# Reading a minibinder interface through its substitutions

The target is a 3D domain-containing protein from Bacillales: MWASFEITAYTAGKESTGKEPGDPGYGITASGKPVRPNHTIAVDWAVIPAGSIVKIEGLEPYYVVEDVGSDIKGNRIDIYMPELGDALQFGRQKRRVWIMKH

The starting design is a 91-residue minibinder: SRILTDEELEELFEEAEEFLEVMREVLKKKGVSDKEIESLIEKLREFARENIKTKDQYYDFAYQAIEFVSEGKLKFDEEDRKKFKKALGLQ

Predicted complex (target, then binder):
């Protein structure tokens, strides 16, 4: 079940979501759960169902599909990162993924 | 195949130590840190609490988890599944 995905990173801040701490819905995913570091990813749920666990080759965490994004379609994953500097340093990468679908 | 109560589900999750030990061994051999092993186990428990309602669903989920962490190297045929069910007291 290896597949190649284009992978980026996002934050909860206004640079990614237009929201700031204290705003309604700040840091809340499409699944209704809060964003969590080393856990939350946004994907196209038609490609990987919500709740699926994903291993991204070369990255230590096991991620959980909990979020969506308007530009996150097809074989694309967006990793939640709490710090803007880390998200910018991650950039855009192509990696294989292994998926436990649920 | 009957729907379990929350208390029965928590007891089932606590009694699944043999599955957890297999997963820990596989992950350790792959070089996954202890911190990430326990993090993954907790993610699996969270999913199970939210989505699993029967013993059969839990058992199938446990097998899928082991196949997942082994990247398909450990697979369970029907006889293996019967053996694990009996050993774990899951009928």
């Amino acid at each position: 079940m290896w597949a190649s995905f284009e992978i980026t990173a996002y934050t909860a801040g206004k640079e990614s979501t237009g929201k700031e701490p204290g705003d309604p819905g700040y840091g809340i995913t499409a699944s209704g759960k809060p964003v969590r570091p080393n856990h939350t990813i946004a994907v196209d749920w038609a490609v990987i169902p919500a709740g699926s666990i994903v291993k991204i080759e070369g990255l230590e965490p096991y991620y959980v599909v909990e979020d969506v994004g308007s530009d996150i379609k097809g074989n694309r994953i967006d990793i939640y990162m709490p710090e803007l500097g880390d998200a910018l340093q991650f950039g855009r990468q192509k990696r294989r993924v292994w998926i436990m679908k649920h | 195949s009957r729907i379990l109560t929350d208390e029965e589900l928590e007891e089932l999750f606590e009694e699944a130590e043999e599955f957890l030990e297999v997963m820990r061994e596989v992950l350790k051999k792959k070089g996954v840190s202890d911190k990430e092993i326990e993090s993954l186990i907790e993610k699996l428990r969270e999913f199970a609490r939210e989505n699993i309602k029967t013993k059969d669903q839990y058992y199938d989920f446990a097998y899928q988890a082991i196949e997942f962490v082994s990247e398909g190297k450990l697979k369970f045929d029907e006889e293996d599944r019967k053996k694990f069910k009996k050993a774990l007291g899951l009928q």

The site centres on target strand residues I53, W98 and M100 and loop residue Y62, bordered by the charged K33, R36 and E60. The binder faces it with helices 2 and 3. All structures and binding outcomes here are computed predictions, not measurements.

## F to K at position 68, G to M at position 72

These substitutions are predicted to reduce affinity sharply. Binder F68 rests against target I53, Y62, W98, I99 and M100, while the binder's G72 only grazes W98. The mutant has no reliable placement, plausibly because charged lysine suits this nonpolar patch poorly.

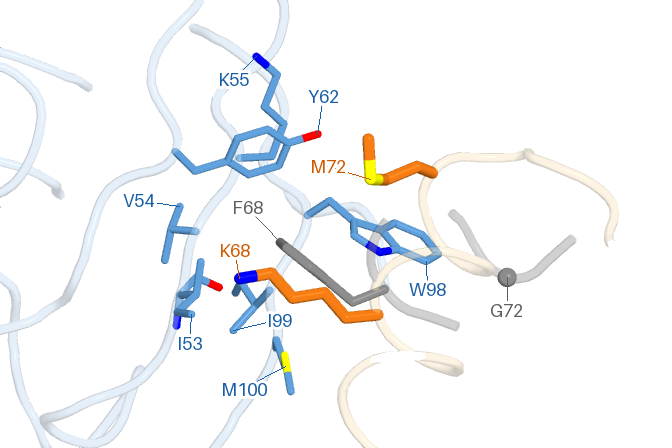
Substitutions F68K and G72M overlaid on the earlier pose near target I53, Y62 and W98, with old side chains gray, new ones orange and target residues blue. Dashes in these pictures mark polar contacts in a single prediction; the text goes by what most predictions agree on, which may be fewer bonds.

## K to M at position 30, F to M at position 68

Predicted affinity goes far down, and the binding arrangement becomes uncertain. Binder K30 hardly reaches target Y62, so the lost ring is the likelier cause: flexible methionine may not replace its broad surface.

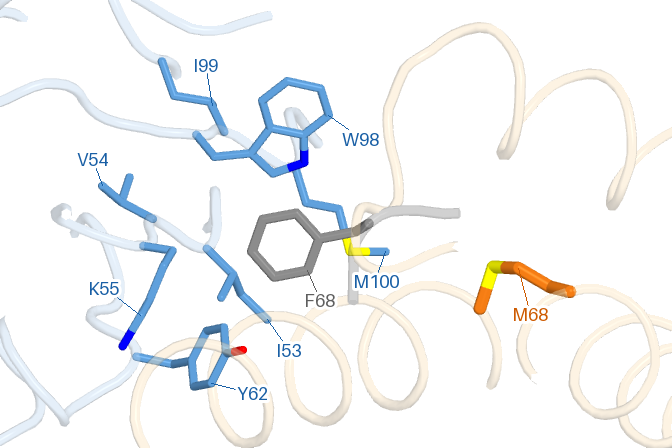
Substitution F68M overlaid on the earlier pose near target I53, Y62 and W98.

## E to Q at position 50, A to I at position 65

Against the best design so far, this pair greatly lowers modelled affinity. Glutamine cannot keep binder E50's salt bridge to target K33, and isoleucine may crowd target M100, where alanine fits. No dependable pose emerges to show which matters.

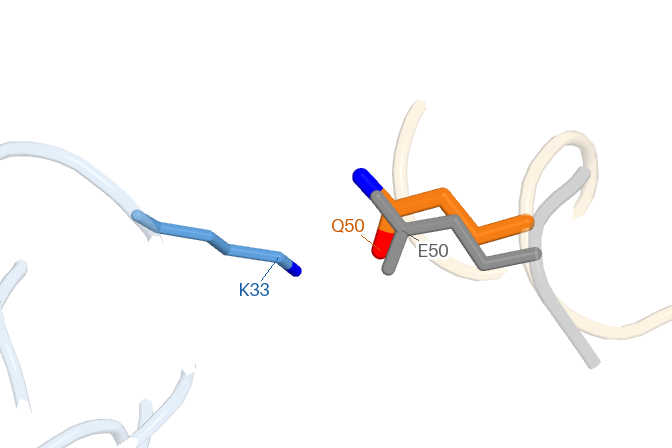
Substitution E50Q overlaid on the earlier pose beside target K33.

## E to R at position 36, Q to M at position 64

Computed binding remains comparable, and the pair is not kept. The binder sits differently: its position 36 leaves the like-charged target E60 to brush H102, while position 64, previously peripheral, contacts target I53, Y62, W98, M100 and neighbours. A similar outcome can thus hide a different interface.

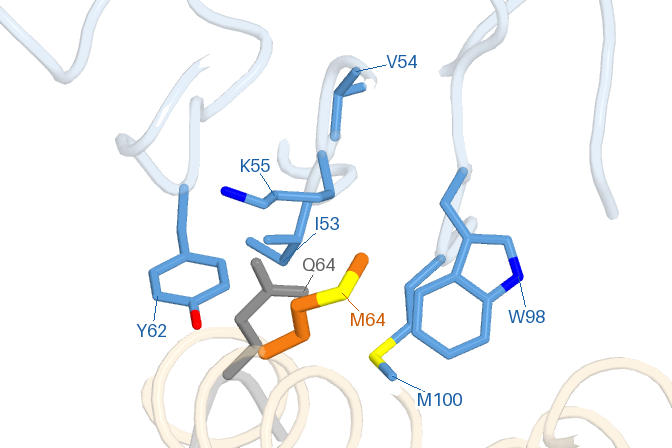
Substitution Q64M near target I53, Y62 and W98, with the old binder overlaid on the new pose.

## E to N at position 36, F to K at position 68

Incorporating these is expected to cut affinity steeply, leaving no convincing pose. Asparagine removes a possible repulsion from target E60, but that apparently cannot offset placing lysine in the nonpolar centre.

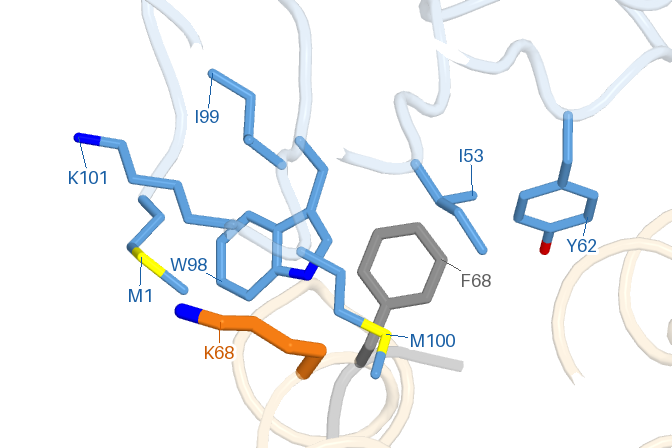
Substitution F68K overlaid on the earlier pose near target I53, W98 and M100.

## F to L at position 47, F to I at position 68

Predicted affinity falls a long way. Binder L47 keeps target H102 and trades G51 for I53. Binder I68 retains most contacts but loses target I99 and the backbone hydrogen bond to W98. Both remain hydrophobic, suggesting that shape matters too.

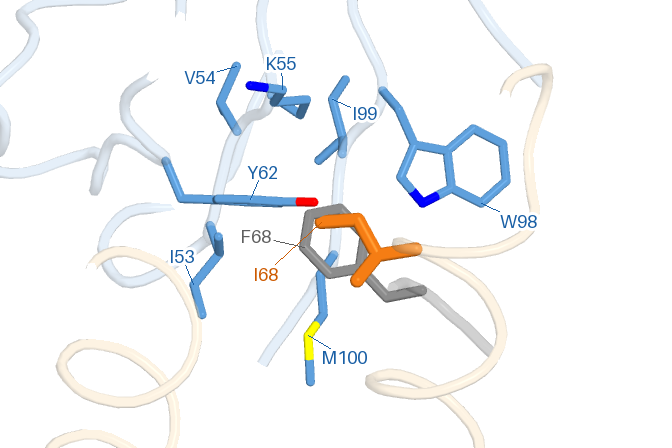
Substitution F68I near target I53, Y62, W98 and I99.

## L to D at position 40, E to D at position 71

This pair leaves modelled affinity far below baseline, with no settled pose. Aspartate puts charge where binder L40 covers target I53 and Y62, probably a costly burial. The shorter D71 may also struggle to reach target W2 and W98.

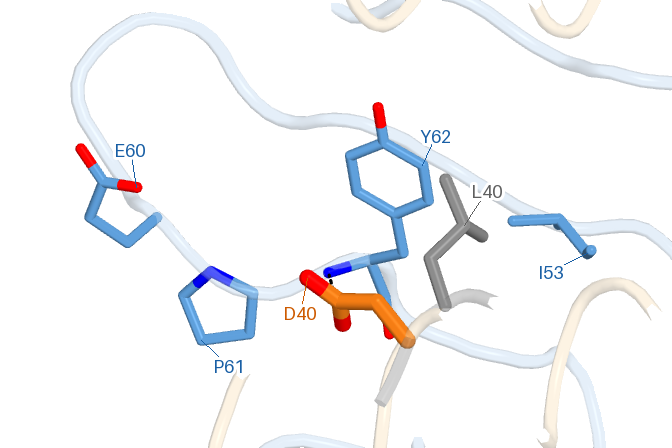
Substitution L40D near target I53, E60 and Y62.

## L to K at position 44, F to W at position 61

Computed binding deteriorates severely, and the mutant cannot be placed reliably. Binder L44 lies against target I53 and M100, an unwelcoming spot for a charge. Tryptophan may be too large where binder F61 meets target M100 and H102.

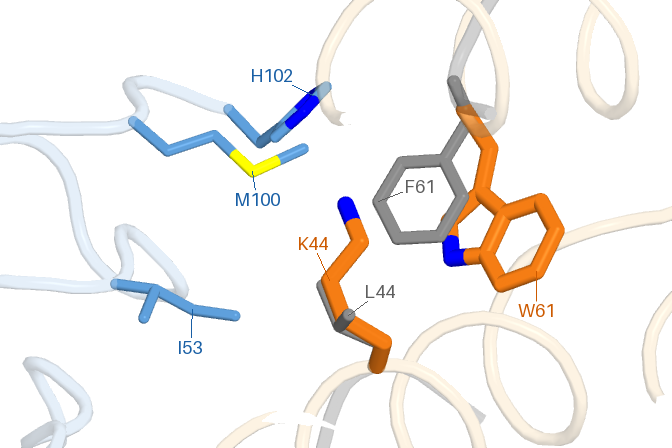
Substitutions L44K and F61W overlaid on the earlier pose near target I53, M100 and H102.

## F to W at position 47, A to G at position 65

These substitutions are predicted to weaken binding greatly, and the pose is unresolved. Tryptophan adds bulk against target G51 and H102, while glycine removes the methyl touching target M100 and may loosen helix 3.

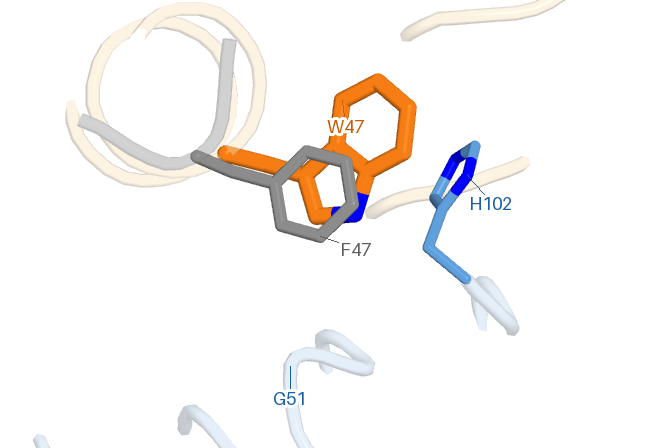
Substitution F47W overlaid on the earlier pose near target G51 and H102.

## L to Y at position 44, F to H at position 47

Predicted affinity drops steeply. Binder Y44 keeps target M100 but loses I53. Binder H47 retains the old contacts and adds a hydrogen bond to target G51's backbone, which seemingly cannot compensate for a more polar, poorer-fitting pair.

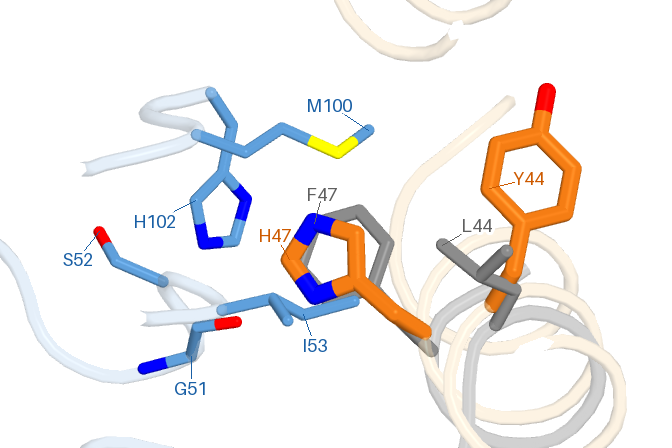
Substitutions F47H and L44Y near target G51, I53, M100 and H102.

## F to L at position 61, Q to E at position 64

Relative to the best design so far, expected affinity is much lower, with no trustworthy pose. Leucine offers target M100 and H102 less surface, and glutamate brings negative charge beside them. Either could be responsible.

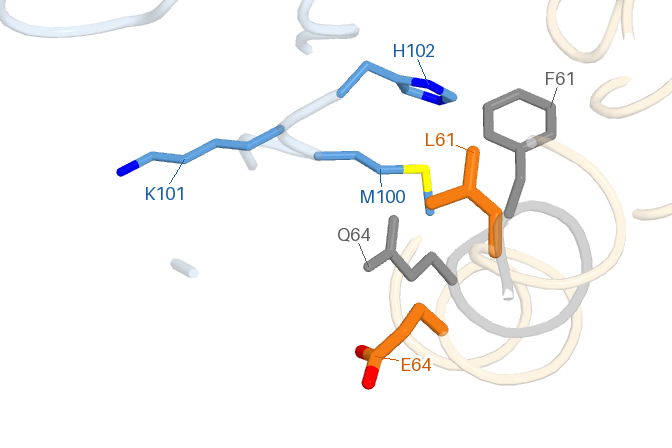
Substitutions F61L and Q64E near target M100, K101 and H102.

## L to Q at position 40, L to A at position 44

Modelled binding worsens drastically, and no clear arrangement is found. The two leucines cover target I53, Y62 and M100, so making one polar and the other small probably strips away essential packing.

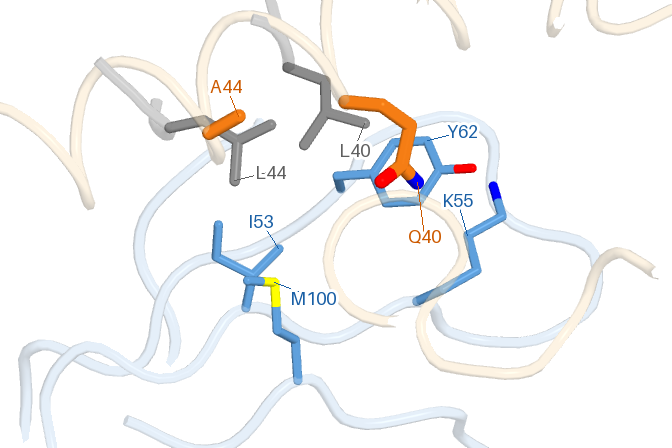
Substitutions L44A and L40Q overlaid on the earlier pose near target I53, Y62 and M100.

## V to I at position 26, Q to K at position 64

Incorporating these is predicted to boost affinity greatly, making this the best design so far. Binder position 26 has no consistent target contact either way. Binder K64 packs against target M100, which glutamine only skimmed, perhaps using its long aliphatic stem.

Elsewhere, binder E36 and S39 gain hydrogen bonds to target Y62, and binder K35 meets target E60. Binder E46 loses its salt bridge to target K33, and binder E71 its packing against target W2. Neither substitution can be credited alone.

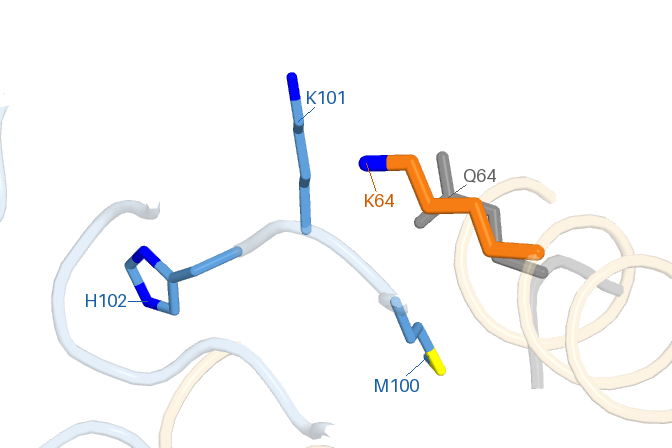
Substitution Q64K near target M100, K101 and H102.

## S to V at position 39, G to F at position 72

Predicted affinity goes down. Binder F72 gains packing against target K55, Y62 and W98, but valine cannot make serine's hydrogen bond to target Y62's backbone. Binder E36 also loses its bonds to target K55 and Y62. These polar losses may outweigh the added surface.

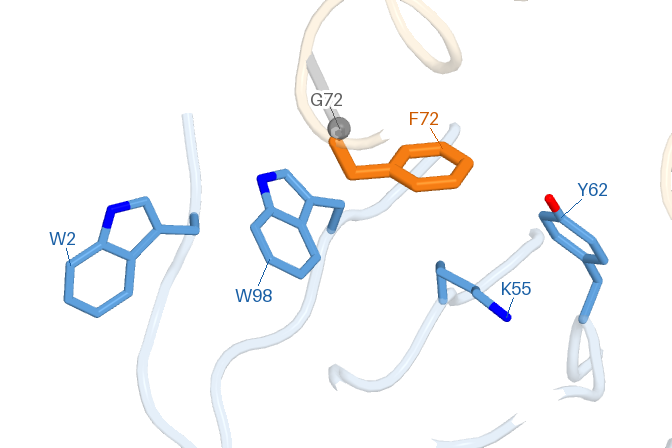
Substitution G72F near target K55, Y62 and W98.

## N to F at position 51, E to V at position 71

This pair lowers computed affinity far below baseline and repositions the binder. Its N51 had hydrogen-bonded to target H102, and its E71 to target M1 and W2. Now binder F51 lies against target K55, Y62 and W98, and binder V71 against H102, suggesting that the polar contacts helped set the orientation.

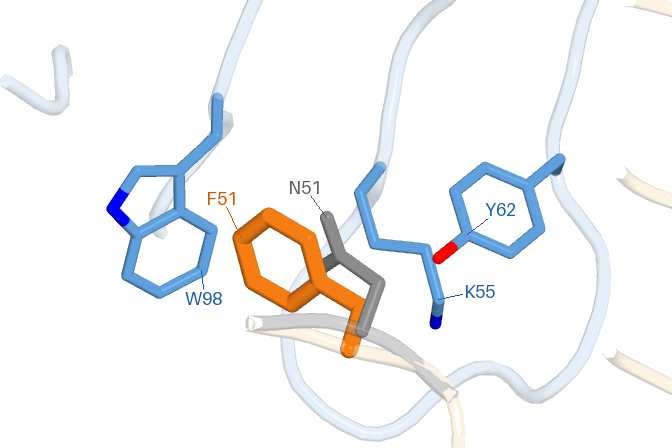
Substitution N51F near target K55, Y62 and W98, with the old binder overlaid on the new pose.

## E to V at position 71, G to A at position 72

Modelled binding deteriorates. Binder V71 packs against target W98 and bonds to it through the backbone, but gives up the hydrogen bonds to M1 and W2, a possible cause. Binder A72, like glycine, scarcely reaches target W98.

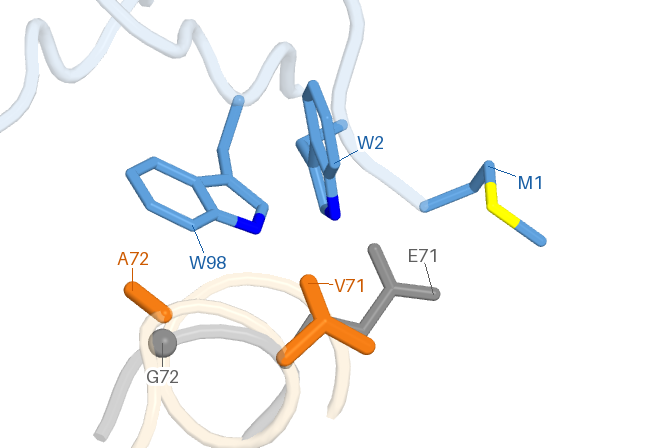
Substitutions E71V and G72A near target M1, W2 and W98.

## L to V at position 12, K to A at position 43

These substitutions are expected to boost affinity, and both are carried forward. Binder position 12 makes no lasting target contact. Alanine surrenders lysine's hydrogen bonds to the backbone of target N38 and Y62, keeping only packing against I53, and binder E36 loses its hydrogen bond to Y62. Binder L44 and F47 gain contact with target I53 and K101 respectively. A smaller residue may let helix 2 settle better, though the contacts do not fully explain the gain.

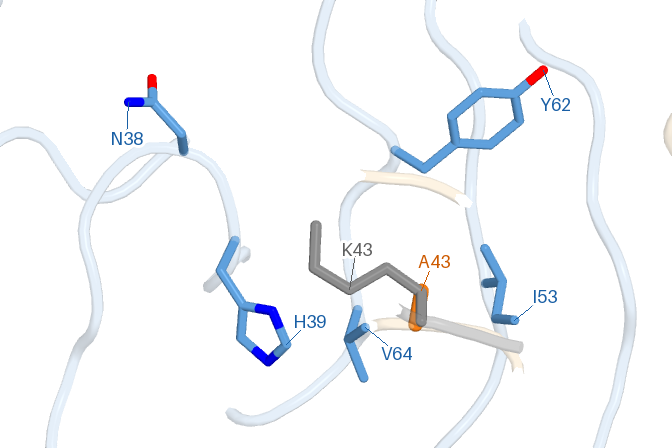
Substitution K43A near target N38, H39, I53 and Y62.

## N to Q at position 51, G to A at position 72

Predicted affinity goes up, and the pair is kept. Binder Q51 eases away from target H102, while binder A72 now packs against target K55 and W98. Binder E36 regains its hydrogen bond to target Y62. Alanine may fill a small gap, but it accompanied a decline when paired with V71, so context appears to matter.

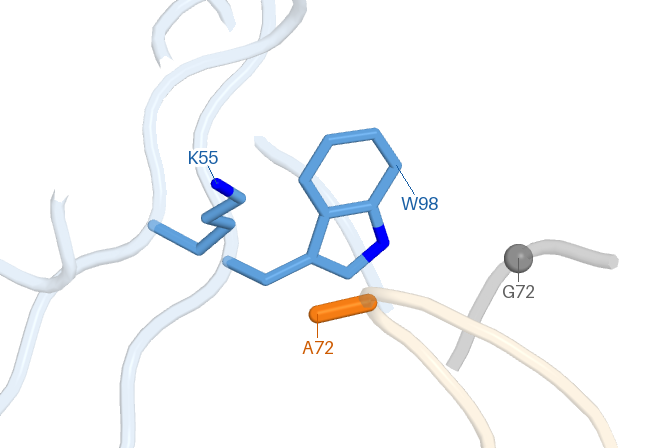
Substitution G72A near target K55 and W98, with the old binder overlaid on the new pose.

## What this target wants from a binder

The best design overall carries V12, I26, A43, Q51, K64 and A72, and is predicted to bind far better than the start: SRILTDEELEEVFEEAEEFLEVMREILKKKGVSDKEIESLIEALREFAREQIKTKDQYYDFAYKAIEFVSEAKLKFDEEDRKKFKKALGLQ

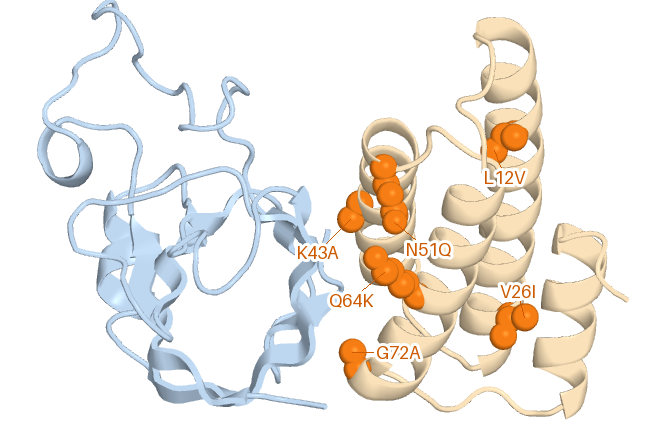
The final complex, with the target pale blue, the binder pale orange and side chains that differ from the start as orange spheres.

The predictions favor a closely fitted hydrophobic centre: binder F68 across target I53, Y62, W98 and M100, supported by leucines at 40 and 44 and phenylalanines at 47 and 61. They also favor small alanines at binder positions 43, 65 and 72, and lysine at 64, which packs against target M100 and hydrogen-bonds to K101's backbone.

Around the rim, the favored design keeps polar partners. Binder E46 and E50 pair with target K33, E46 also with target R36, and binder E36 with target K55. Binder S39 and E71 hydrogen-bond to the backbone of target Y62 and M1 respectively.

The predictions argue against charging the centre, resizing its phenylalanines, or trading rim hydrogen bonds for hydrophobic bulk. Because every mutant carries two substitutions, these preferences for individual positions remain inferences.